Student: Which surface does this nanobody cover on its target, the HAD domain-containing protein from Candidatus Methylopumilus planktonicus?

The target is: MKAKYLFLDFDGVLHSSLCADNDRFSKVNLLSQAFISSPCQIIISSSWRFQFTLDQMKKMLPVNISNLIIDVTGDAITAEYARYFEIKQWLTNKQKPFADWMAIDDSVNEFPPDCPNLIATKSSQGITKDQIIELKQWLD

The starting nanobody is: QVQLQESGGGLVQAGGSLRLSCAASGSISSKYVMTWYRQAPGKQREWVATMLDVGFIAYASSVEGRFTLSRDNAKNTVYLQMNSLKPEDTAVYYCNLQDEDGDYWGQGTQVTVSS

In silico complex, binder last:
């Protein structure tokens, strides 16, 4: 079975970008439900990667998600659709430029219009059941 | 299989220009990612620029605004136009092509920028 790569943002995905500190990661239990029968490899694409190490970020998350996390994306790239390019650069550096991948992200303008690899969230909500349905369809 | 041939390197005075070519031959997939790297003596290989399969391009900050990638699909050739060259641009420049079948490298072309 070919590996599936999920590029996971934090702010506006795992919690509302407007949330109070004690509400951070309020959406992780909802996200966890997608991986019960269909795991993938997770790469953190969040700007938190510039403030925290991989190990620190894994410790912030429940073990059933942190066990799937294998890496972070690289340095910031100054380009049109910067997040998309950072993801593609990670895949290229792993010699897998055409791997099966999906991103969950609220920064829609950082991806090409109508990008088929983007499960878009609203920053004010984070991930909802609608995006979990999309994620499960890709994982199947 | 795919073979890559770089050309267009040479000696140039600071402020000058060169155009590098990376010509691909063999059984090339319709989708590929093309990347230029460079390596100066005693230094690690440095990313220069990438053209994704869908045509989006990004440059390293050290060359942004001075270097331009372009592609001629009829010739299966990617070009790196290098303007306003600096002594710090002196390196062996390598092209890399990745398609669904493989990861291919040219042998490199020397660029030397004299002060």
């Amino acid at each position: 079975m070919k590996a599936k790569y999920l590029f996971l943002d934090f702010d506006g995905v795992l919690h509302s970008s407007l949330c109070a500190d004690n509400d951070r990661f309020s959406k992780v239990n909802l996200l966890s439900q997608a991986f019960i029968s269909s795991p993938c490899q997770i790469i953190i694409s969040s700007s938190w990667r510039f403030q925290f190490t991989l190990d620190q970020m894994k410790k912030m998350l429940p073990v059933n998600i942190s066990n799937l996390i294998i890496d972070v994306t690289g340095d910031a790239i100054t380009a049109e659709y910067a997040r998309y390019f950072e993801i593609k650069q990670w895949l290229t550096n792993k010699q897998k430029p055409f791997a099966d991948w999906m991103a969950i992200d609220d920064s829609v303008n950082e991806f090409p219009p109508d990008c088929p690899n983007l499960i878009a969230t609203k920053s004010s909500q984070g991930i909802t059941k609608d995006q979990i349905i999309e994620l499960k369809q890709w994982l199947d | 299989q795919v073979q890559l041939q770089e050309s267009g390197g040479g000696l140039v005075q600071a402020g000058g220009s060169l155009r590098l070519s990376c010509a691909a031959s063999g059984s090339i997939s319709s989708k590929y990612v093309m990347t230029w790297y460079r390596q100066a003596p005693g230094k690690q290989r440095e990313w220069v620029a990438t053209m994704l399969d869908v045509g989006f391009i990004a440059y390293a900050s050290s060359v942004e605004g001075r270097f331009t990638l372009s592609r001629d699909n009829a010739k299966n050739t990617v070009y790196l136009q290098m303007n306003s060259l600096k002594p710090e641009d002196t390196a062996v420049y390598y092209c890399n092509l990745q398609d669904e079948d493989g990861d291919y490298w040219g042998q490199g072309t020397q660029v030397t920028v004299s002060s």

Tutor: It covers a helix bearing the target's Tyr84, Phe85, Lys88, Gln89 and Thr92, plus loop residues including Tyr81, Gln95, Pro97 and Phe98. All structures and outcomes here are computed, not measured.

Student: The binder's Lys31, in CDR1, rests against target Phe98. Which way does affinity move with arginine in its place?

Tutor: Upward, by prediction, so this mutant becomes the working design. Arginine keeps that contact, and its flat, charged tip may suit the aromatic ring better.

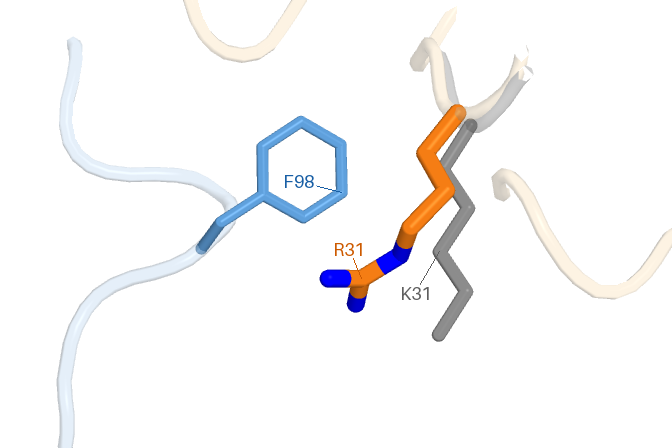
Arginine in place of Lys31 beside target Phe98, with the old side chain gray, the new orange and target residues blue. Dashes in these pictures mark polar contacts in a single prediction; only those that persist from model to model count as bonds in the text.

Student: Is binding lost with leucine in place of Arg31, which lies on target Phe98?

Tutor: Yes, predicted binding declines sharply, and arginine stays. No reliable pose emerges, but leucine may lack the necessary reach or charge.

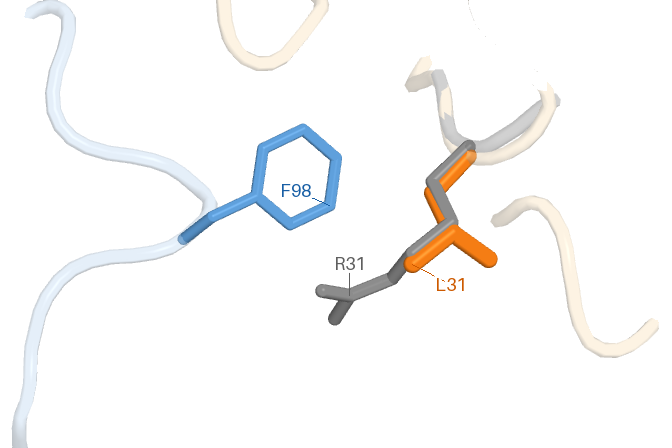
Leucine in place of Arg31, overlaid on the earlier pose beside target Phe98.

Student: In CDR2, Leu52 touches target Tyr84, Phe85 and Lys88. Does phenylalanine there make a stronger binder?

Tutor: No, it is predicted to be weaker, so leucine stays. The ring trades target Tyr84 for Gln89, while binder Phe56 loses target Tyr81 and Pro112. The extra bulk probably disturbs neighboring packing.

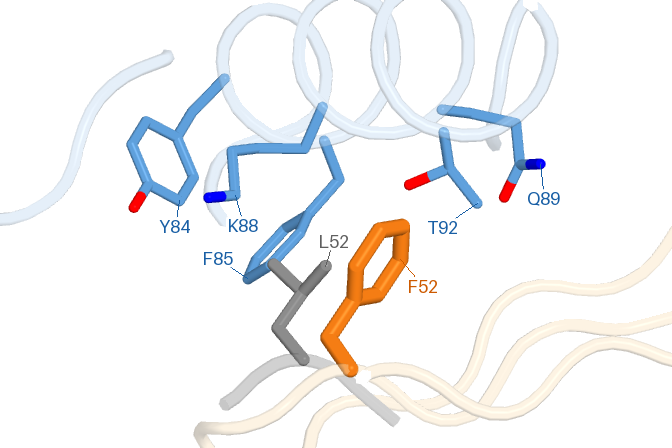
Phenylalanine in place of Leu52, with target Tyr84, Phe85, Lys88, Gln89 and Thr92.

Student: Phe56, also in CDR2, meets target Tyr81, Phe85 and Pro112. Where does affinity go with leucine in its place?

Tutor: Predicted affinity rises, and the working design takes the mutation. Leucine touches target Tyr81, Tyr84 and Phe85, and may fit this aromatic cluster more easily than a rigid ring.

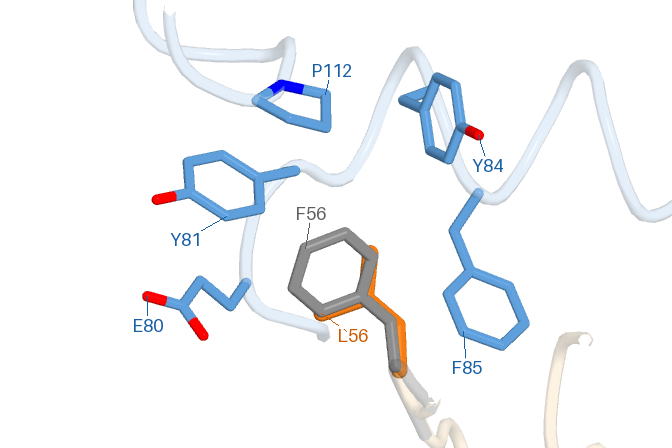
Leucine in place of Phe56, with target Glu80, Tyr81, Tyr84, Phe85 and Pro112.

Student: CDR2's Ala58 sits against target Phe85. Does serine there cost binding?

Tutor: Yes, modelled binding declines. Serine keeps the contact, but its hydroxyl is probably a poor partner for the nonpolar ring.

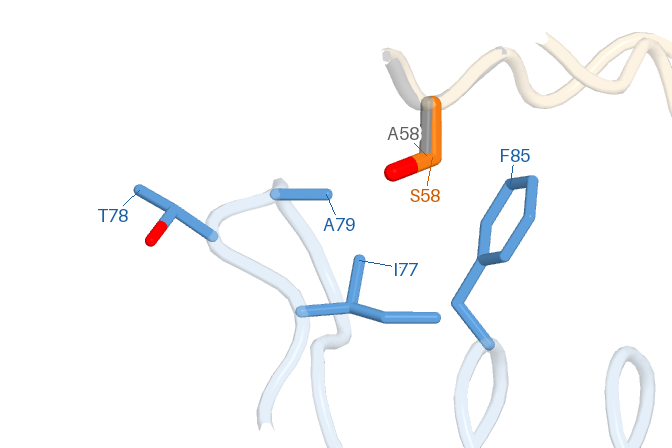
Serine in place of Ala58, with target Ile77, Thr78, Ala79 and Phe85.

Student: Against that same ring, is a mutant with leucine in place of Ala58 stronger than the working design?

Tutor: No, it is predicted to be far weaker, with no trustworthy pose. Alanine stays, and the two mutants suggest this spot needs something both small and nonpolar.

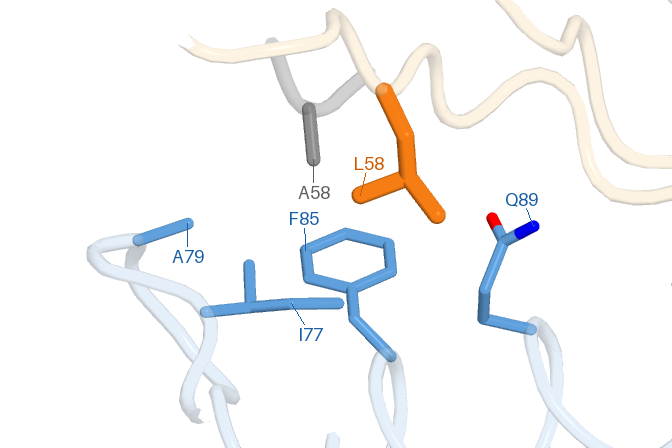
Leucine in place of Ala58, with target Ile77, Ala79, Phe85 and Gln89.

Student: Back at the contact with target Phe98, how does affinity move with methionine in place of Arg31?

Tutor: Downward in the prediction, so arginine remains. Methionine still reaches the ring, and binder Asp53 even gains a salt bridge to target Lys88. Length without positive charge seems insufficient here.

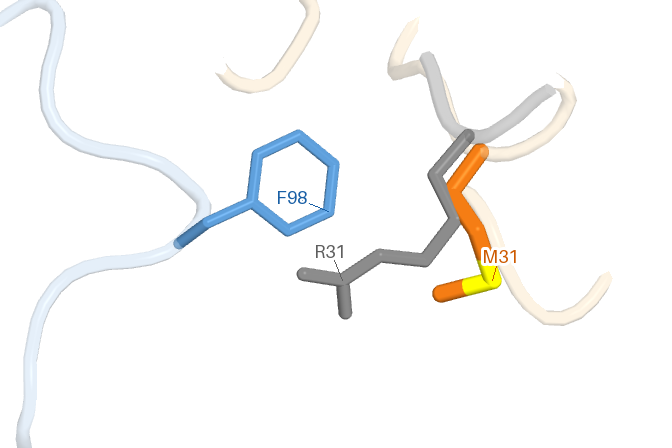
Methionine in place of Arg31 beside target Phe98.

Student: In CDR2, Thr50 touches target Phe85 and hydrogen-bonds to Gln89, while Ile57 grazes target Ala79 and Phe85. Is binding lost with tyrosine in place of Thr50 and leucine in place of Ile57?

Tutor: Yes, predicted binding falls steeply, and neither is kept. Tyrosine contacts target Phe85, Lys88, Gln89 and Thr92, hydrogen-bonding to Thr92 and the Lys88 backbone, while Leu57 skims Phe85. These richer contacts don't explain the loss, and neither mutation can be blamed alone.

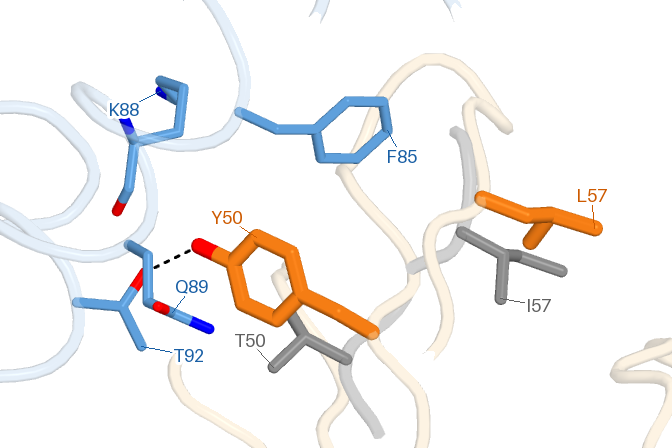
Tyrosine in place of Thr50 and leucine in place of Ile57, with target Phe85, Lys88, Gln89 and Thr92.

Student: Thr50 hydrogen-bonds to target Gln89, and CDR3's Asp103 to target Gln95. Is the binder stronger with leucine in place of Thr50 and serine in place of Asp103?

Tutor: Yes, stronger by prediction, and both join the working design. Leu50 rests on target Gln89 and Ser103 on Gln95, without those hydrogen bonds. Binder Val33 gains target Pro97 and Phe98, and binder Gln98 gains Gln95. Better packing may outweigh the lost bonds, though the credit cannot be divided.

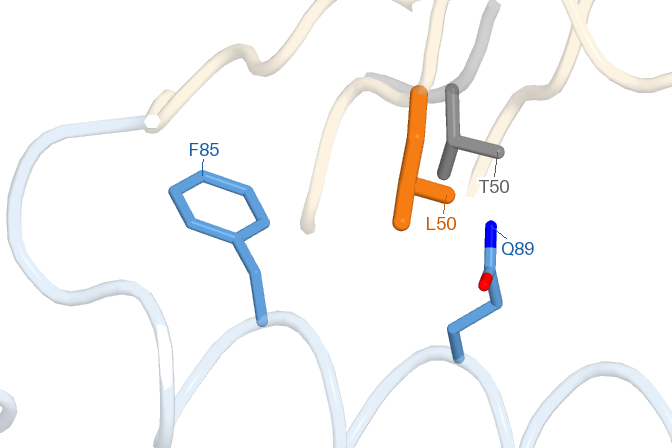
Leucine in place of Thr50, with target Phe85 and Gln89.

Student: CDR2's Asp53 touches target Phe98. Which direction does affinity take with threonine there?

Tutor: Steeply downward, as computed, so aspartate stays. Threonine makes no lasting contact, binder Leu52 loses target Lys88, and Leu56 loses target Tyr84. A branched side chain may unsettle the loop, or the negative charge may matter near Lys88.

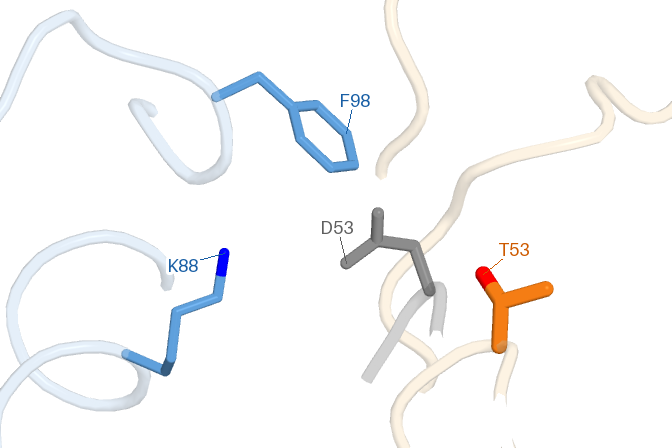
Threonine in place of Asp53, with target Lys88 and Phe98.

Student: Does binding suffer with tyrosine in place of Leu52, which lies against target Tyr84, Phe85 and Lys88?

Tutor: Yes, predicted binding drops greatly, and leucine remains. There is no dependable pose to inspect, but as with phenylalanine, a ring seems too bulky here.

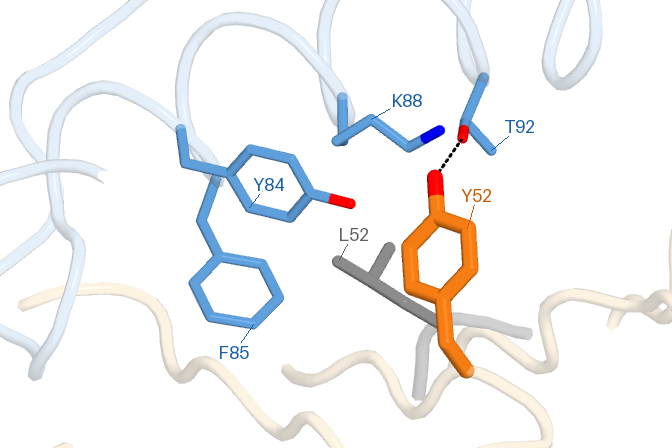
Tyrosine in place of Leu52, with target Tyr84, Phe85, Lys88 and Thr92.

Student: Leu56 nestles among target Tyr81, Tyr84 and Phe85. Is the mutant with tyrosine there stronger?

Tutor: No, weaker in the model, so leucine stays. Like the original phenylalanine, tyrosine touches target Tyr81, Phe85 and Pro112 but misses Tyr84, again suggesting that the smaller side chain fits better.

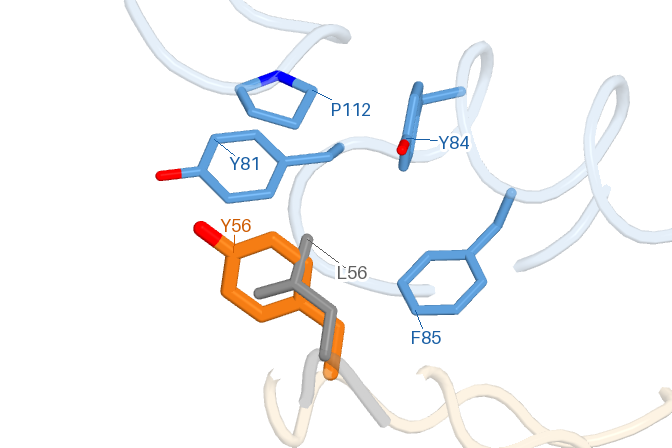
Tyrosine in place of Leu56, with target Tyr81, Tyr84, Phe85 and Pro112.

Student: CDR1's Ser30 has no stable contact, while Asp53 meets target Phe98. Where does affinity go with arginine in place of Ser30 and threonine in place of Asp53?

Tutor: Far down, by prediction, and neither is kept. Neither new residue holds on to the target. Threonine alone already does great harm, so arginine's effect is unclear.

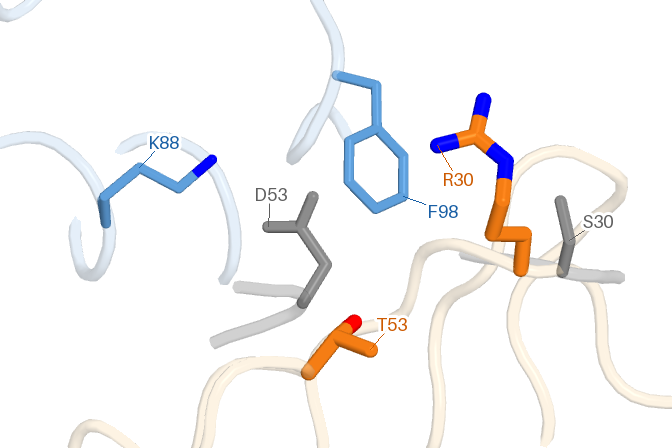
Threonine in place of Asp53 and arginine in place of Ser30, with target Lys88 and Phe98.

Student: Met34 in CDR1 and Val54 in CDR2 have no persistent target contact. Is binding lost with valine in place of Met34 and proline in place of Val54?

Tutor: No, predicted binding is roughly preserved, and the working design stands. Neither new residue engages the target. Binder Asp53 loses target Phe98 and Leu56 loses target Tyr84, so those contacts alone probably don't explain the earlier results.

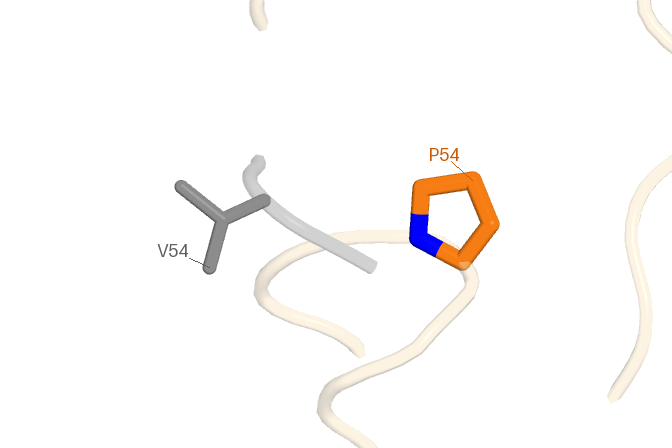
Proline in place of Val54, with the old binder overlaid on the new pose and no target residue close enough to draw.

Student: Ile57 now just brushes target Phe85. Does methionine there give a stronger binder?

Tutor: No, a weaker one by prediction, so isoleucine stays. Methionine only grazes target Ala79 and Phe85, while binder Val33 and Asp53 lose target Phe98. The effect may be indirect, through how the binder sits.

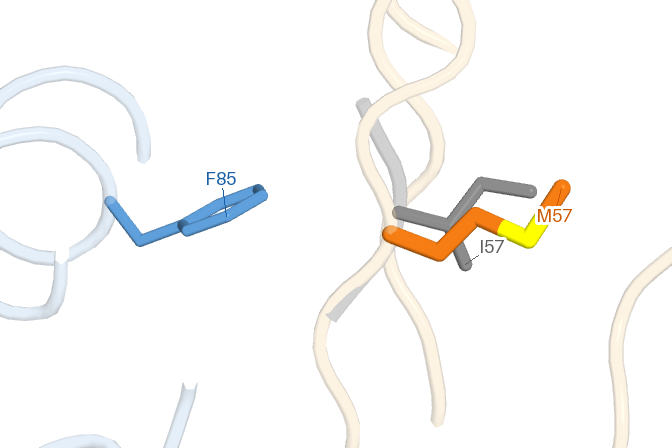
Methionine in place of Ile57 beside target Phe85.

Student: How does affinity move with only proline in place of Val54, which has no regular partner on the target?

Tutor: Predicted affinity stays about level, and valine remains. Proline also stays clear of the target, which may be why it is tolerated.

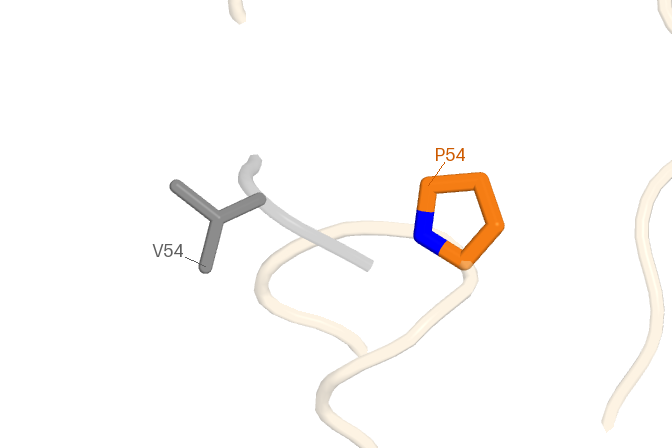
Proline in place of Val54 alone, with the old binder overlaid on the new pose and no target residue close enough to draw.

Student: Which design is best overall?

Tutor: The one carrying Arg31, Leu50, Leu56 and Ser103, which is predicted to bind far better than the start, with a confidently modelled interface.

Its sequence is: QVQLQESGGGLVQAGGSLRLSCAASGSISSRYVMTWYRQAPGKQREWVALMLDVGLIAYASSVEGRFTLSRDNAKNTVYLQMNSLKPEDTAVYYCNLQDEDGSYWGQGTQVTVSS

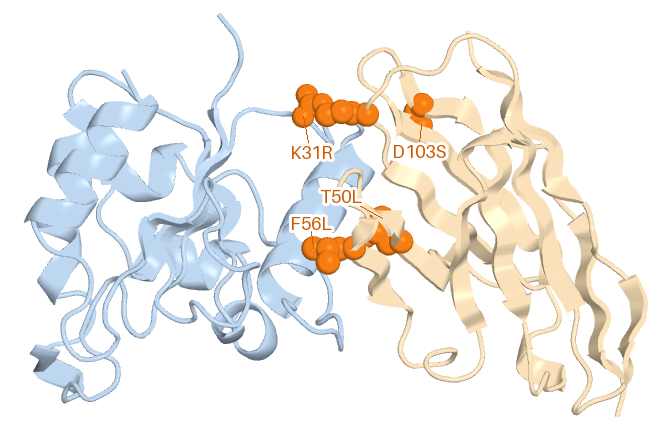
The whole final complex, with the target pale blue, the binder pale orange and side chains that differ from the start as orange spheres.

Student: So what does this target want from a binder?

Tutor: The predictions favor modest nonpolar side chains around the target's Tyr81, Tyr84 and Phe85: leucine at binder positions 52 and 56, and alanine at 58. Near target Phe98, they favor long, positively charged arginine at 31 and aspartate over threonine at 53, with binder Val33 and Glu100 also touching the ring.

Binder Leu50 and Ser103 are favored as a pair, against target Gln89 and Gln95. Framework Trp47 covers target Ile77 and Gln89, and binder Gln98 hydrogen-bonds to the backbone of target Thr92, though no mutant tests either.

The predictions argue against aromatic rings at binder positions 52 and 56, polarity or bulk at 58, uncharged replacements at 31, methionine at 57, and Tyr50 paired with Leu57. On this surface, fit appears to matter more than added contacts.